The target was a lipoyl-binding domain-containing protein from a Chloroflexota bacterium.

Target sequence: MASRYRLELDGELHNIVLNDTDHGFNVILDEMDLGNYDITVEGIPGLFSMLLDQHPTQVYVQRDGRKYNVTVGDRTFSIQESLGNQRSRSNVGSRQDPIGILSAPLAGVIVEIKFAEGDSFTEGQAILIIEAMKMQNEVQAPISGKITAVHFKPGDRVESGDVLIEYDEVGN

Starting minibinder, 64 residues: SRYSIDIEELKEEGGPGEDMAEVFVAALEAIAEIMEEEGYSEEEIKKNILINAAFFLEYARRQQ

Here is the predicted structure of the unmutated complex.
């Protein structure tokens, strides 16, 4: 069975084809057959089986506030959450929306909307809840503001990137 | 930043979601640091990043 993925790395688009084999995957990168990799697509939350070159390696990631503590073998790394890097995808989602827009960070069903048009909210307040993957996800206010439009209602299905709320920023 | 991978593919319908994508990117950064310290070329490191990203998407797809 073949799976195809399109990924952008350093501004360049790459195509990867994964073909199941008896012992893992055959990988084709940009039409170049890279051979077989002996890795299984299994894991538990926070624990990844990843390749270090051609070697399957266990990688454990634990979020610690605004950092990630990453353990690879006997080594531990502290990786700062996306503050100092120019990553377009790190700037996507509710925290990276243009001021005045609150978008859905993931696809799901709206369970609850806690505010209405004309209501004011403060930074960090939960504005609505989306159920996805059997989990309830709070969508929190990135800054203080006053709602000017609500585009969905409880029970509606949304897609990642759908504009949920428009608001005016409330200054100091 | 050494390597910038766009995780928009990870947010598509059926993908792992933004929080898991950020966890995975942190893991990729650690692996890349190890490979650089061990003397792998940029080409080898980029290839490794792309392969791991594809495996992560495949993992997420199989969990759906």
């Amino acid at each position: 069975m073949a799976s195809r993925y399109r990924l952008e790395l350093d501004g360049e688009l790459h195509n990867i084809v994964l073909n199941d084999t008896d012992h893992g995957f055959n990988v084709i990168l940009d039409e170049m057959d890279l051979g077989n990799y002996d890795i299984t697509v299994e894991g538990i939350p926070g624990l990844f089986s990843m390749l270090l070159d051609q070697h399957p390696t266990q990688v454990y990631v634990q979020r610690d506030g605004r950092k990630y503590n990453v353990t690879v073998g006997d080594r531990t790394f502290s990786i700062q959450e996306s503050l100092g890097n120019q990553r377009s995808r790190s700037n996507v989602g509710s925290r990276q929306d243009p001021i005045g827009i609150l978008s859905a960070p993931l696809a799901g069903v709206i369970v609850e909307i806690k505010f209405a048009e004309g209501d004011s909210f403060t930074e960090g307040q939960a504005i609505l809840i989306i159920e996805a993957m059997k989990m309830q996800n709070e969508v929190q206010a990135p800054i203080s503001g006053k709602i000017t439009a609500v585009h969905f209602k409880p029970g509606d299905r949304v897609e990642s990137g759908d504009v949920l709320i428009e608001y005016d920023e409330v200054g100091n | 930043s050494r390597y910038s991978i766009d995780i928009e593919e990870l947010k598509e319908e059926g993908g792992p979601g933004e929080d898991m994508a950020e966890v995975f990117v942190a893991a990729l950064e650690a692996i890349a640091e190890i490979m650089e310290e061990e003397g792998y070329s940029e080409e080898e490191i980029k290839k490794n990043i792309l392969i791991n990203a594809a495996f992560f998407l495949e993992y997420a797809r199989r969990q759906q």

All the structures and binding outcomes below were computed rather than measured.

## Mutant 1: positions 26, 53 and 58

The first mutant changed the binder's A to E at position 26, A to I at 53 and E to R at 58. A26 had rested against the target's Y68 and I79, A53 had grazed its L7, and E58 had hydrogen-bonded to its S3 and Y5 while lying against L18, F25 and V41.

Relative to the starting design, this mutant was predicted to bind worse. The binder shifted, I53 leaned on target L7, and E26 and R58 formed salt bridges with target R87 and D20. But R58 lost the side-chain bond to Y5 and contact with F25 and V41, which may have outweighed those gains.

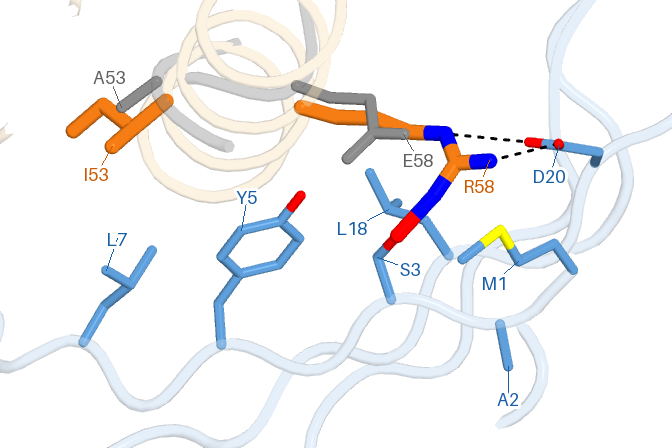
E58R and A53I near target S3, Y5, L7 and D20, with the old binder overlaid on the new pose, old side chains gray, new ones orange and target residues blue. Throughout, dashed lines are the polar contacts of just the one model drawn; the discussion ignores those that don't recur across predictions.

## Mutant 2: positions 4 and 52

Next came S to I at position 4 and N to Y at 52. S4 had made backbone hydrogen bonds with the target's D10, while N52 had touched its M50 and bonded to its L51 backbone.

Swapped into the starting design, the pair left predicted binding about the same and was not kept. I4 lost its bonds in a shifted pose, whereas Y52 preserved the one to L51. The bonds to D10 may have been dispensable.

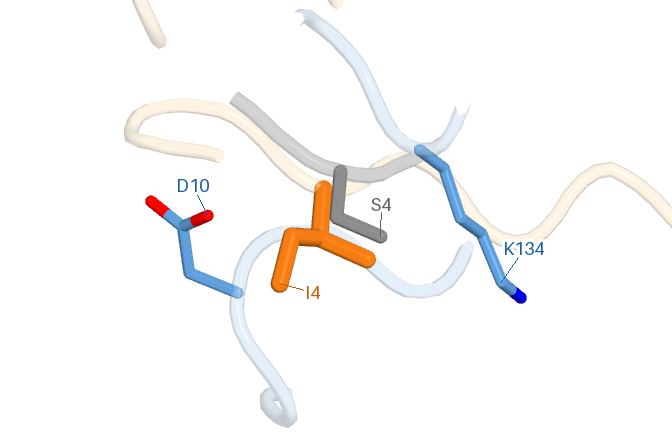
S4I near target D10 and K134, with the old binder overlaid.

## Mutant 3: positions 13, 33 and 51

This mutant combined E to Q at position 13, E to D at 33 and I to K at 51. E13 had no lasting target contact, E33 had leaned on the target's F77, and I51, in the binder's third helix, had met its V27, L34 and Y37.

Predicted binding surpassed that of the starting design, so all three mutations were carried forward. The pose shifted, Q13 bonded to the target's R6 backbone, and D33 only brushed F77. K51 kept the isoleucine's partners, reached target L51 and hydrogen-bonded to Y37. Lysine plausibly suited the site because its greasy stem ends in a polar tip.

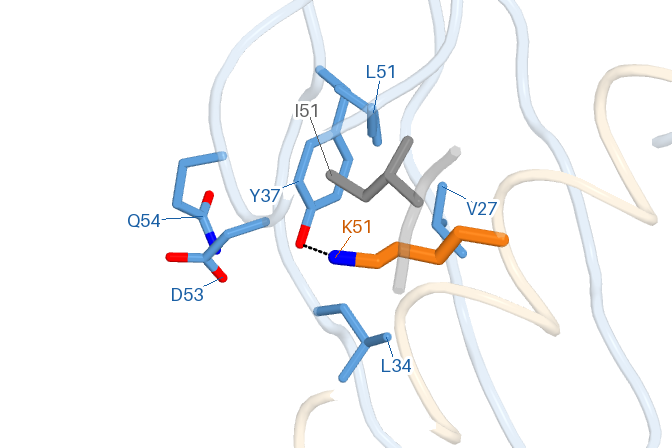
I51K among target V27, L34, Y37 and L51.

## Mutant 4: positions 9 and 48

Here the mutations were E to W at position 9 and N to M at 48. E9 had sat near the target's like-charged E8, and N48 had hydrogen-bonded to its backbone at L51 and D53.

They yielded a binder expected to grip less firmly than the best design so far. The pose moved and W9 settled against target Y5 and L7, but M48 could not reproduce the asparagine's bonds, a likely cost.

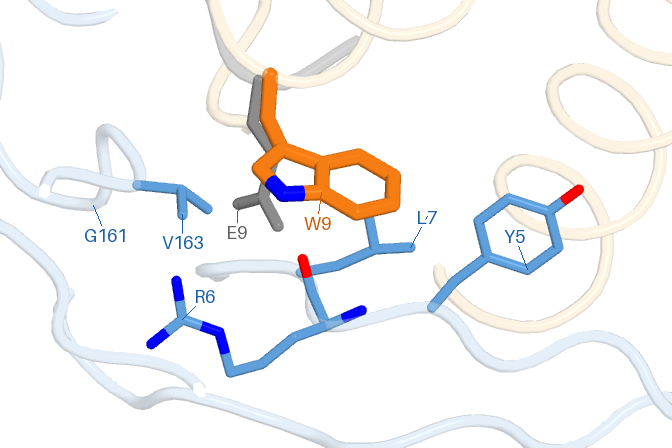
E9W near target Y5, R6 and L7, with the old binder overlaid.

## Mutant 5: positions 29, 36 and 50

This mutant carried E to Y at position 29, E to F at 36 and L to I at 50. E29 had touched the target's I79, E36 had no steady partner, and L50 had nestled among its L7, L9, H14, I16 and L29.

Once these were introduced, the design became a much weaker binder in the predictions. Y29 added target R87, F36 found no partner, and I50 kept all the leucine's neighbors. The binder shifted and its K51 lost the bond to target Y37, but the contacts did not explain so large a drop.

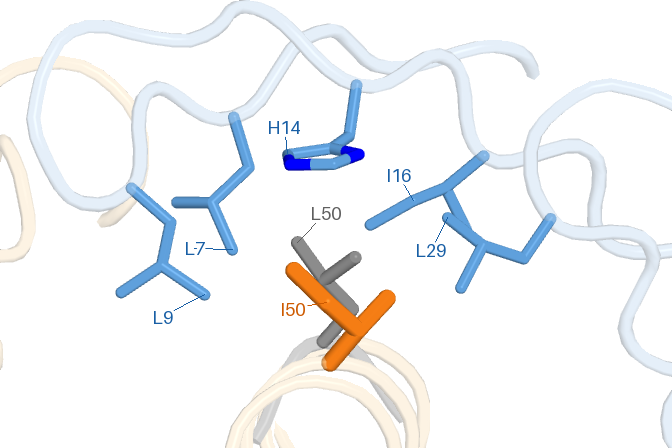
L50I among target L7, L9, H14, I16 and L29.

## Mutant 6: positions 9, 48 and 54

The mutations were E to D at position 9, N to A at 48 and A to W at 54. E9 had been near the target's E8, N48 had bonded to its backbone, and A54 had fitted against its I16 and L18.

This mutant was predicted to be a far worse binder than the best design so far. D9 touched target Y5, A48 lost contact, and W54 reached target F25, V27 and Y37. The bulky ring may have displaced the binder, whose M20 and V23 both left target F48.

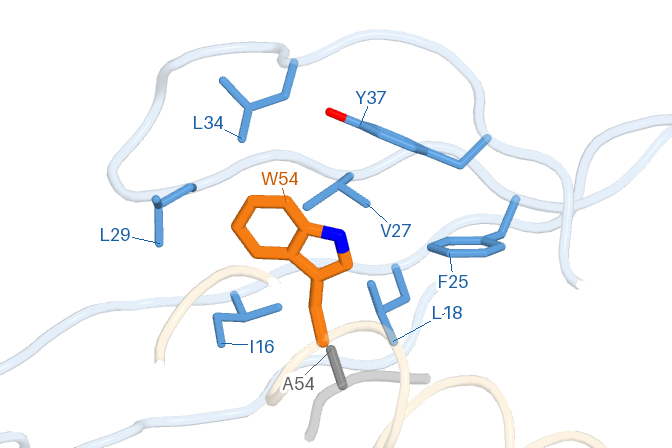
A54W beside target I16, F25, V27 and Y37.

## Mutant 7: positions 26, 33 and 58

Next were A to W at position 26, D to L at 33 and E to Y at 58. A26 had contacted the target's Y68 and I79, D33 had skimmed its F77, and E58 had bonded to its S3 and Y5.

Relative to the best design so far, this mutant was expected to bind far worse. In a shifted pose, W26 added target R87, and L33 met target F77, L106 and M133. Y58 retained only F25, suggesting that extra hydrophobic contact did not replace the glutamate's hydrogen bonds.

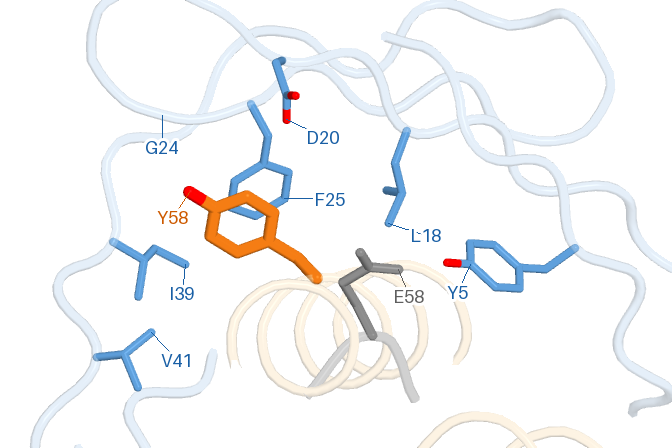
E58Y near target Y5, L18 and F25.

## Mutant 8: positions 23 and 61

This mutant changed V to Y at position 23 and R to Y at 61. V23, in the second helix, had sat against the target's F48, V61 and Y68, while R61 had only grazed its S3 and Y5.

Swapping these into the best design so far did not appreciably alter predicted binding, and neither was kept. Y23 added target G46 and R63 to the valine's partners, and Y61 stayed peripheral. Position 23 apparently had room to spare.

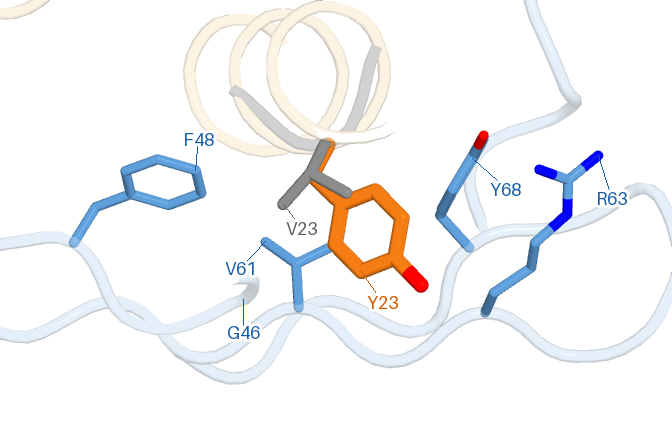
V23Y beside target G46, F48, V61, R63 and Y68, with the old binder overlaid.

## Mutant 9: positions 36, 40 and 50

Here came E to N at position 36, Y to H at 40 and L to D at 50. E36 had been unpartnered, Y40 had hydrogen-bonded to the target's D53, and L50 had occupied the patch around its L7, L9 and I16.

Predicted binding trailed far behind the best design so far, and the binder could not be placed reliably. Burying an aspartate among hydrophobic residues was a plausible cause, though the change at 40 could also have contributed.

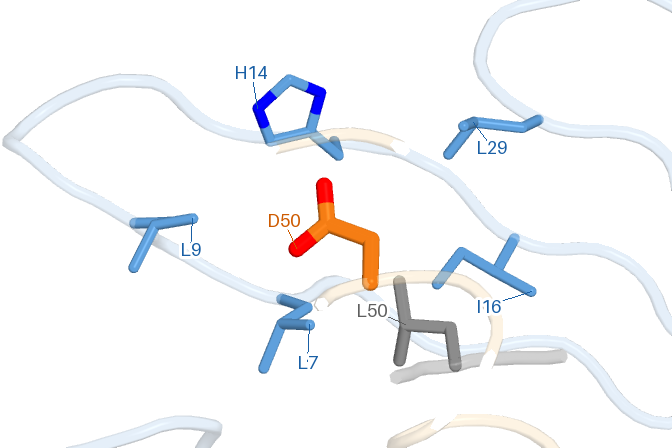
L50D with target L7, L9, H14, I16 and L29.

## Mutant 10: positions 3, 29 and 36

This mutant made Y to I at position 3, E to M at 29 and E to A at 36. Y3 had brushed the target's L9 and D10, E29 had touched its I79, and E36 had made no regular contact.

The result was expected to hold the target less firmly than the best design so far. I3 met L9, M29 kept I79, and A36 stayed free. Binder S4 lost a backbone bond to D10, but mutant 2 had tolerated that, so the cause was unclear.

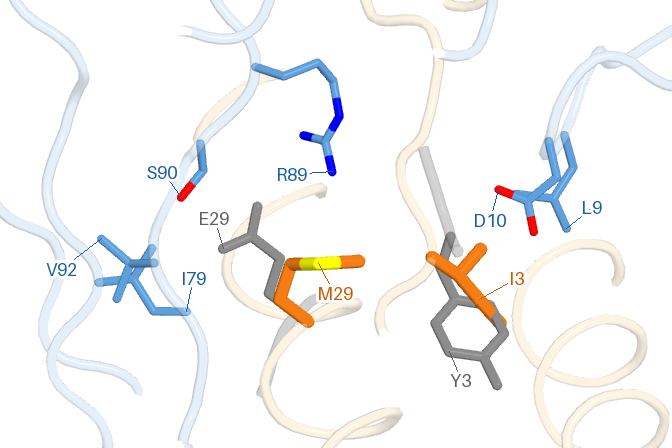
Y3I and E29M near target L9, D10 and I79.

## Mutant 11: positions 26, 55 and 58

The mutations were A to S at position 26, F to Y at 55 and E to A at 58. A26 had met the target's Y68 and I79, F55 its L18, F25, V27, I39 and L51, and E58 had bonded to its S3 and Y5.

With these introduced, the design became a far weaker binder in the model. S26 kept its neighbors, but the pose shifted, Y55 left L18, F25 and V27, and A58 made no hydrogen bonds. Losing E58 looked costly again, although every mutation there had come with one at 26.

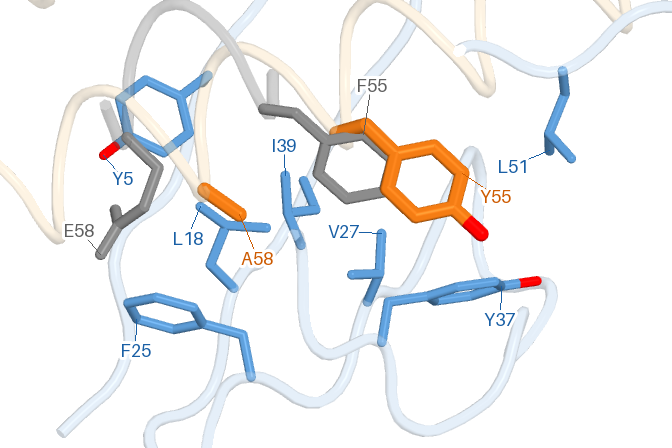
F55Y and E58A near target Y5, L18, F25, Y37 and I39.

## Mutant 12: positions 30, 36 and 48

Next came A to F at position 30, E to T at 36 and N to P at 48. A30 had tucked against the target's V70 and F77, E36 had no fixed partner, and N48 had bonded to the target's backbone.

This mutant was computed to be a much worse binder than the best design so far, with no trustworthy bound arrangement. Phenylalanine may have overfilled the alanine's space, while proline would remove the asparagine's bonds and could distort the third helix.

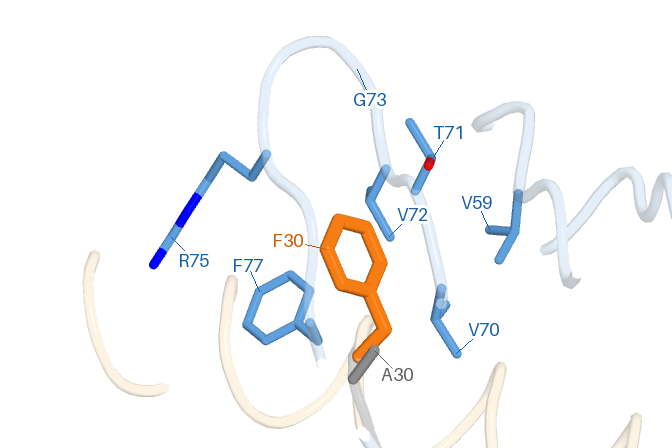
A30F near target V70, V72 and F77, with the mutant laid onto the earlier design's pose.

## Mutant 13: positions 23 and 59

This mutant paired V to E at position 23 with Y to M at 59. V23 had contacted the target's F48, V61 and Y68, and Y59 its V41 and E42.

Relative to the best design so far, it was predicted to bind better, and both mutations were kept. E23 preserved the valine's contacts and hydrogen-bonded to the target's G46 backbone. M59 added target G43, and binder M20 gained target I44. Either mutation may have helped by engaging this target loop more closely.

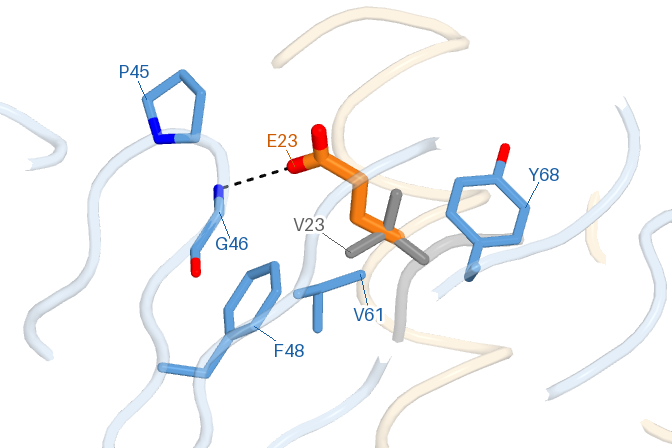
V23E beside target G46, F48, V61 and Y68.

## Mutant 14: positions 2, 34 and 52

Here the changes were R to N at position 2, I to L at 34 and N to R at 52. R2 had grazed the target's D10, I34 had touched its L52, V72 and F77, and N52 had bonded to its L51 backbone.

Placed in the best design so far, they sharply impaired predicted binding. N2 stayed marginal, L34 kept only F77, and R52 lost the backbone bond, which tyrosine had preserved. Binder E23 also lost its bond to target G46. A poorer fit at 34 or 52 seemed likely.

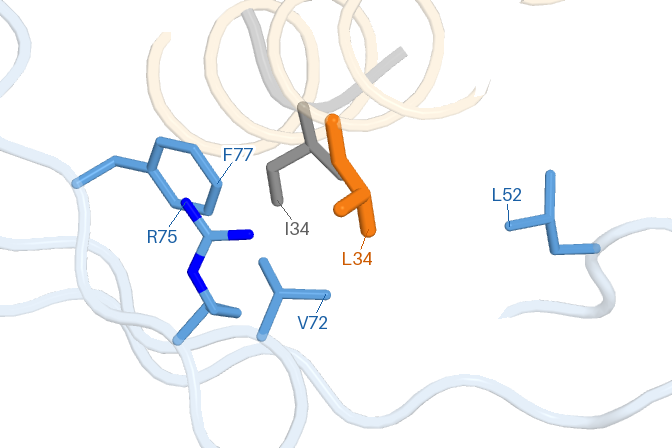
I34L near target L52, V72 and F77.

## Mutant 15: positions 24, 55 and 57

This mutant carried F to I at position 24, F to I at 55 and L to Y at 57. F24 had lain against the target's F48 and M50, F55 across the patch from its L18 to L51, and L57 against its Y5 and L7.

Modelled binding fell short of the best design so far. The pose shifted, and although I24 kept its partners, I55 lost target L18, V41 and L51, and Y57 lost L7. Thinner hydrophobic contact along the third helix was a plausible reason.

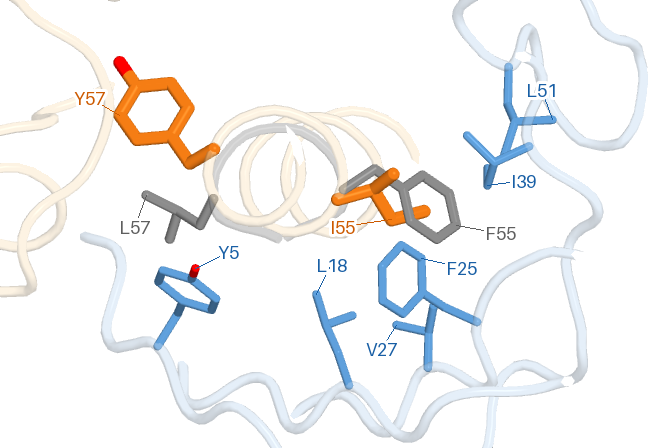
F55I and L57Y near target Y5, F25, V27 and I39, with the old binder overlaid.

## Mutant 16: positions 20, 51 and 61

The mutations were M to R at position 20, K to I at 51 and R to K at 61. M20 had covered the target's I44, P45 and F48, while K51 and R61 had hydrogen-bonded to its Y37 and S3, respectively.

They gave a binder predicted to grip less firmly than the best design so far. R20 bonded to the target's L47 backbone but left I44 and P45, K61 bonded to target Y5, and I51 lost the Y37 bond. This fitted a preference for lysine at 51 without isolating it.

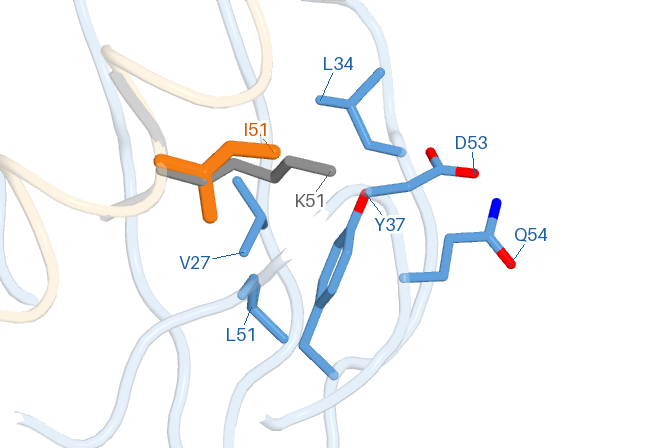
K51I among target V27, L34, Y37 and L51.

## Mutant 17: positions 22 and 50

Next were E to Y at position 22 and L to E at 50. E22 had formed a salt bridge with the target's R63 and a hydrogen bond with its Y68, and L50 had filled the patch around its L7, L9 and I16.

Once both were introduced, the design became a much weaker binder by prediction. The pose shifted, Y22 touched target Y68 and R89, and E50 had no steady contact. As with aspartate, a charge seemed ill suited to this greasy site.

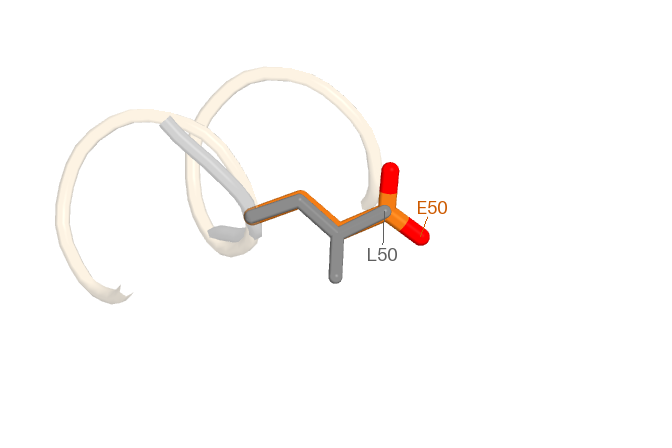
L50E with the old binder overlaid and no target residue close enough to be drawn.

## Mutant 18: positions 2, 29 and 55

This mutant combined R to N at position 2, E to A at 29 and F to L at 55. R2 had skimmed the target's D10, E29 had touched its I79 and L83 and paired with its R87, and F55 had covered its L18, F25, V27, I39, V41 and L51.

It was predicted to be a better binder than the best design so far, and all three mutations were kept. L55 retained every partner but V27. N2 met target N91, and target V92 settled against binder Y3, L28 and A29. The small alanine may have made room for that loop, though no mutation was tested alone.

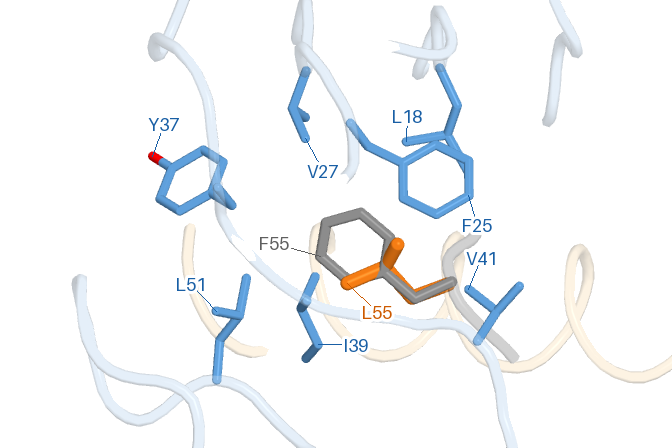
F55L among target L18, F25, I39, V41 and L51.

## What the predictions favor

Mutant 18 was the best design overall, with a confidently modelled interface and far better predicted binding than the start. It carried R2N, E13Q, V23E, E29A, E33D, I51K, F55L and Y59M.

Final sequence: SNYSIDIEELKEQGGPGEDMAEEFVAALAAIADIMEEEGYSEEEIKKNILKNAALFLEMARRQQ

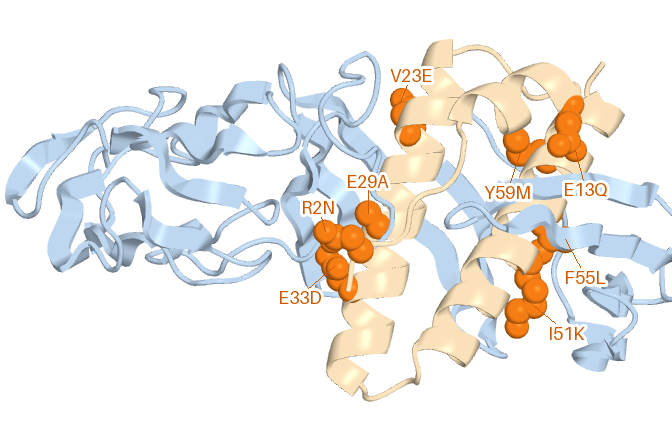
The final complex, with the target pale blue, the binder pale orange and side chains that differ from the start as orange spheres.

Because mutations always came in groups, preferences at single positions remained inferences. The predictions favored two helices laying well-fitted hydrophobic side chains on the target's strands. Binder L50, L55 and L57 covered the surface around target L7, I16, L18 and F25, while I31 and I34 met target L52 and V72. Alanines suited binder positions 26, 30 and 54, and perhaps 29, and methionines at 20 and 59 lay along the target loop around G43.

Polar side chains were favored where they could hydrogen-bond: binder N48 and N52 to the target backbone around L51, E58 to target S3 and Y5, K51 to target Y37, and E23 to target G46. The predictions argued against charge at binder position 50, bulky rings at 26, 30 and 54, and giving up the bonds at 48 and 58. Even swaps between leucine and isoleucine at 34 and 50 called for caution, since both came with large predicted losses.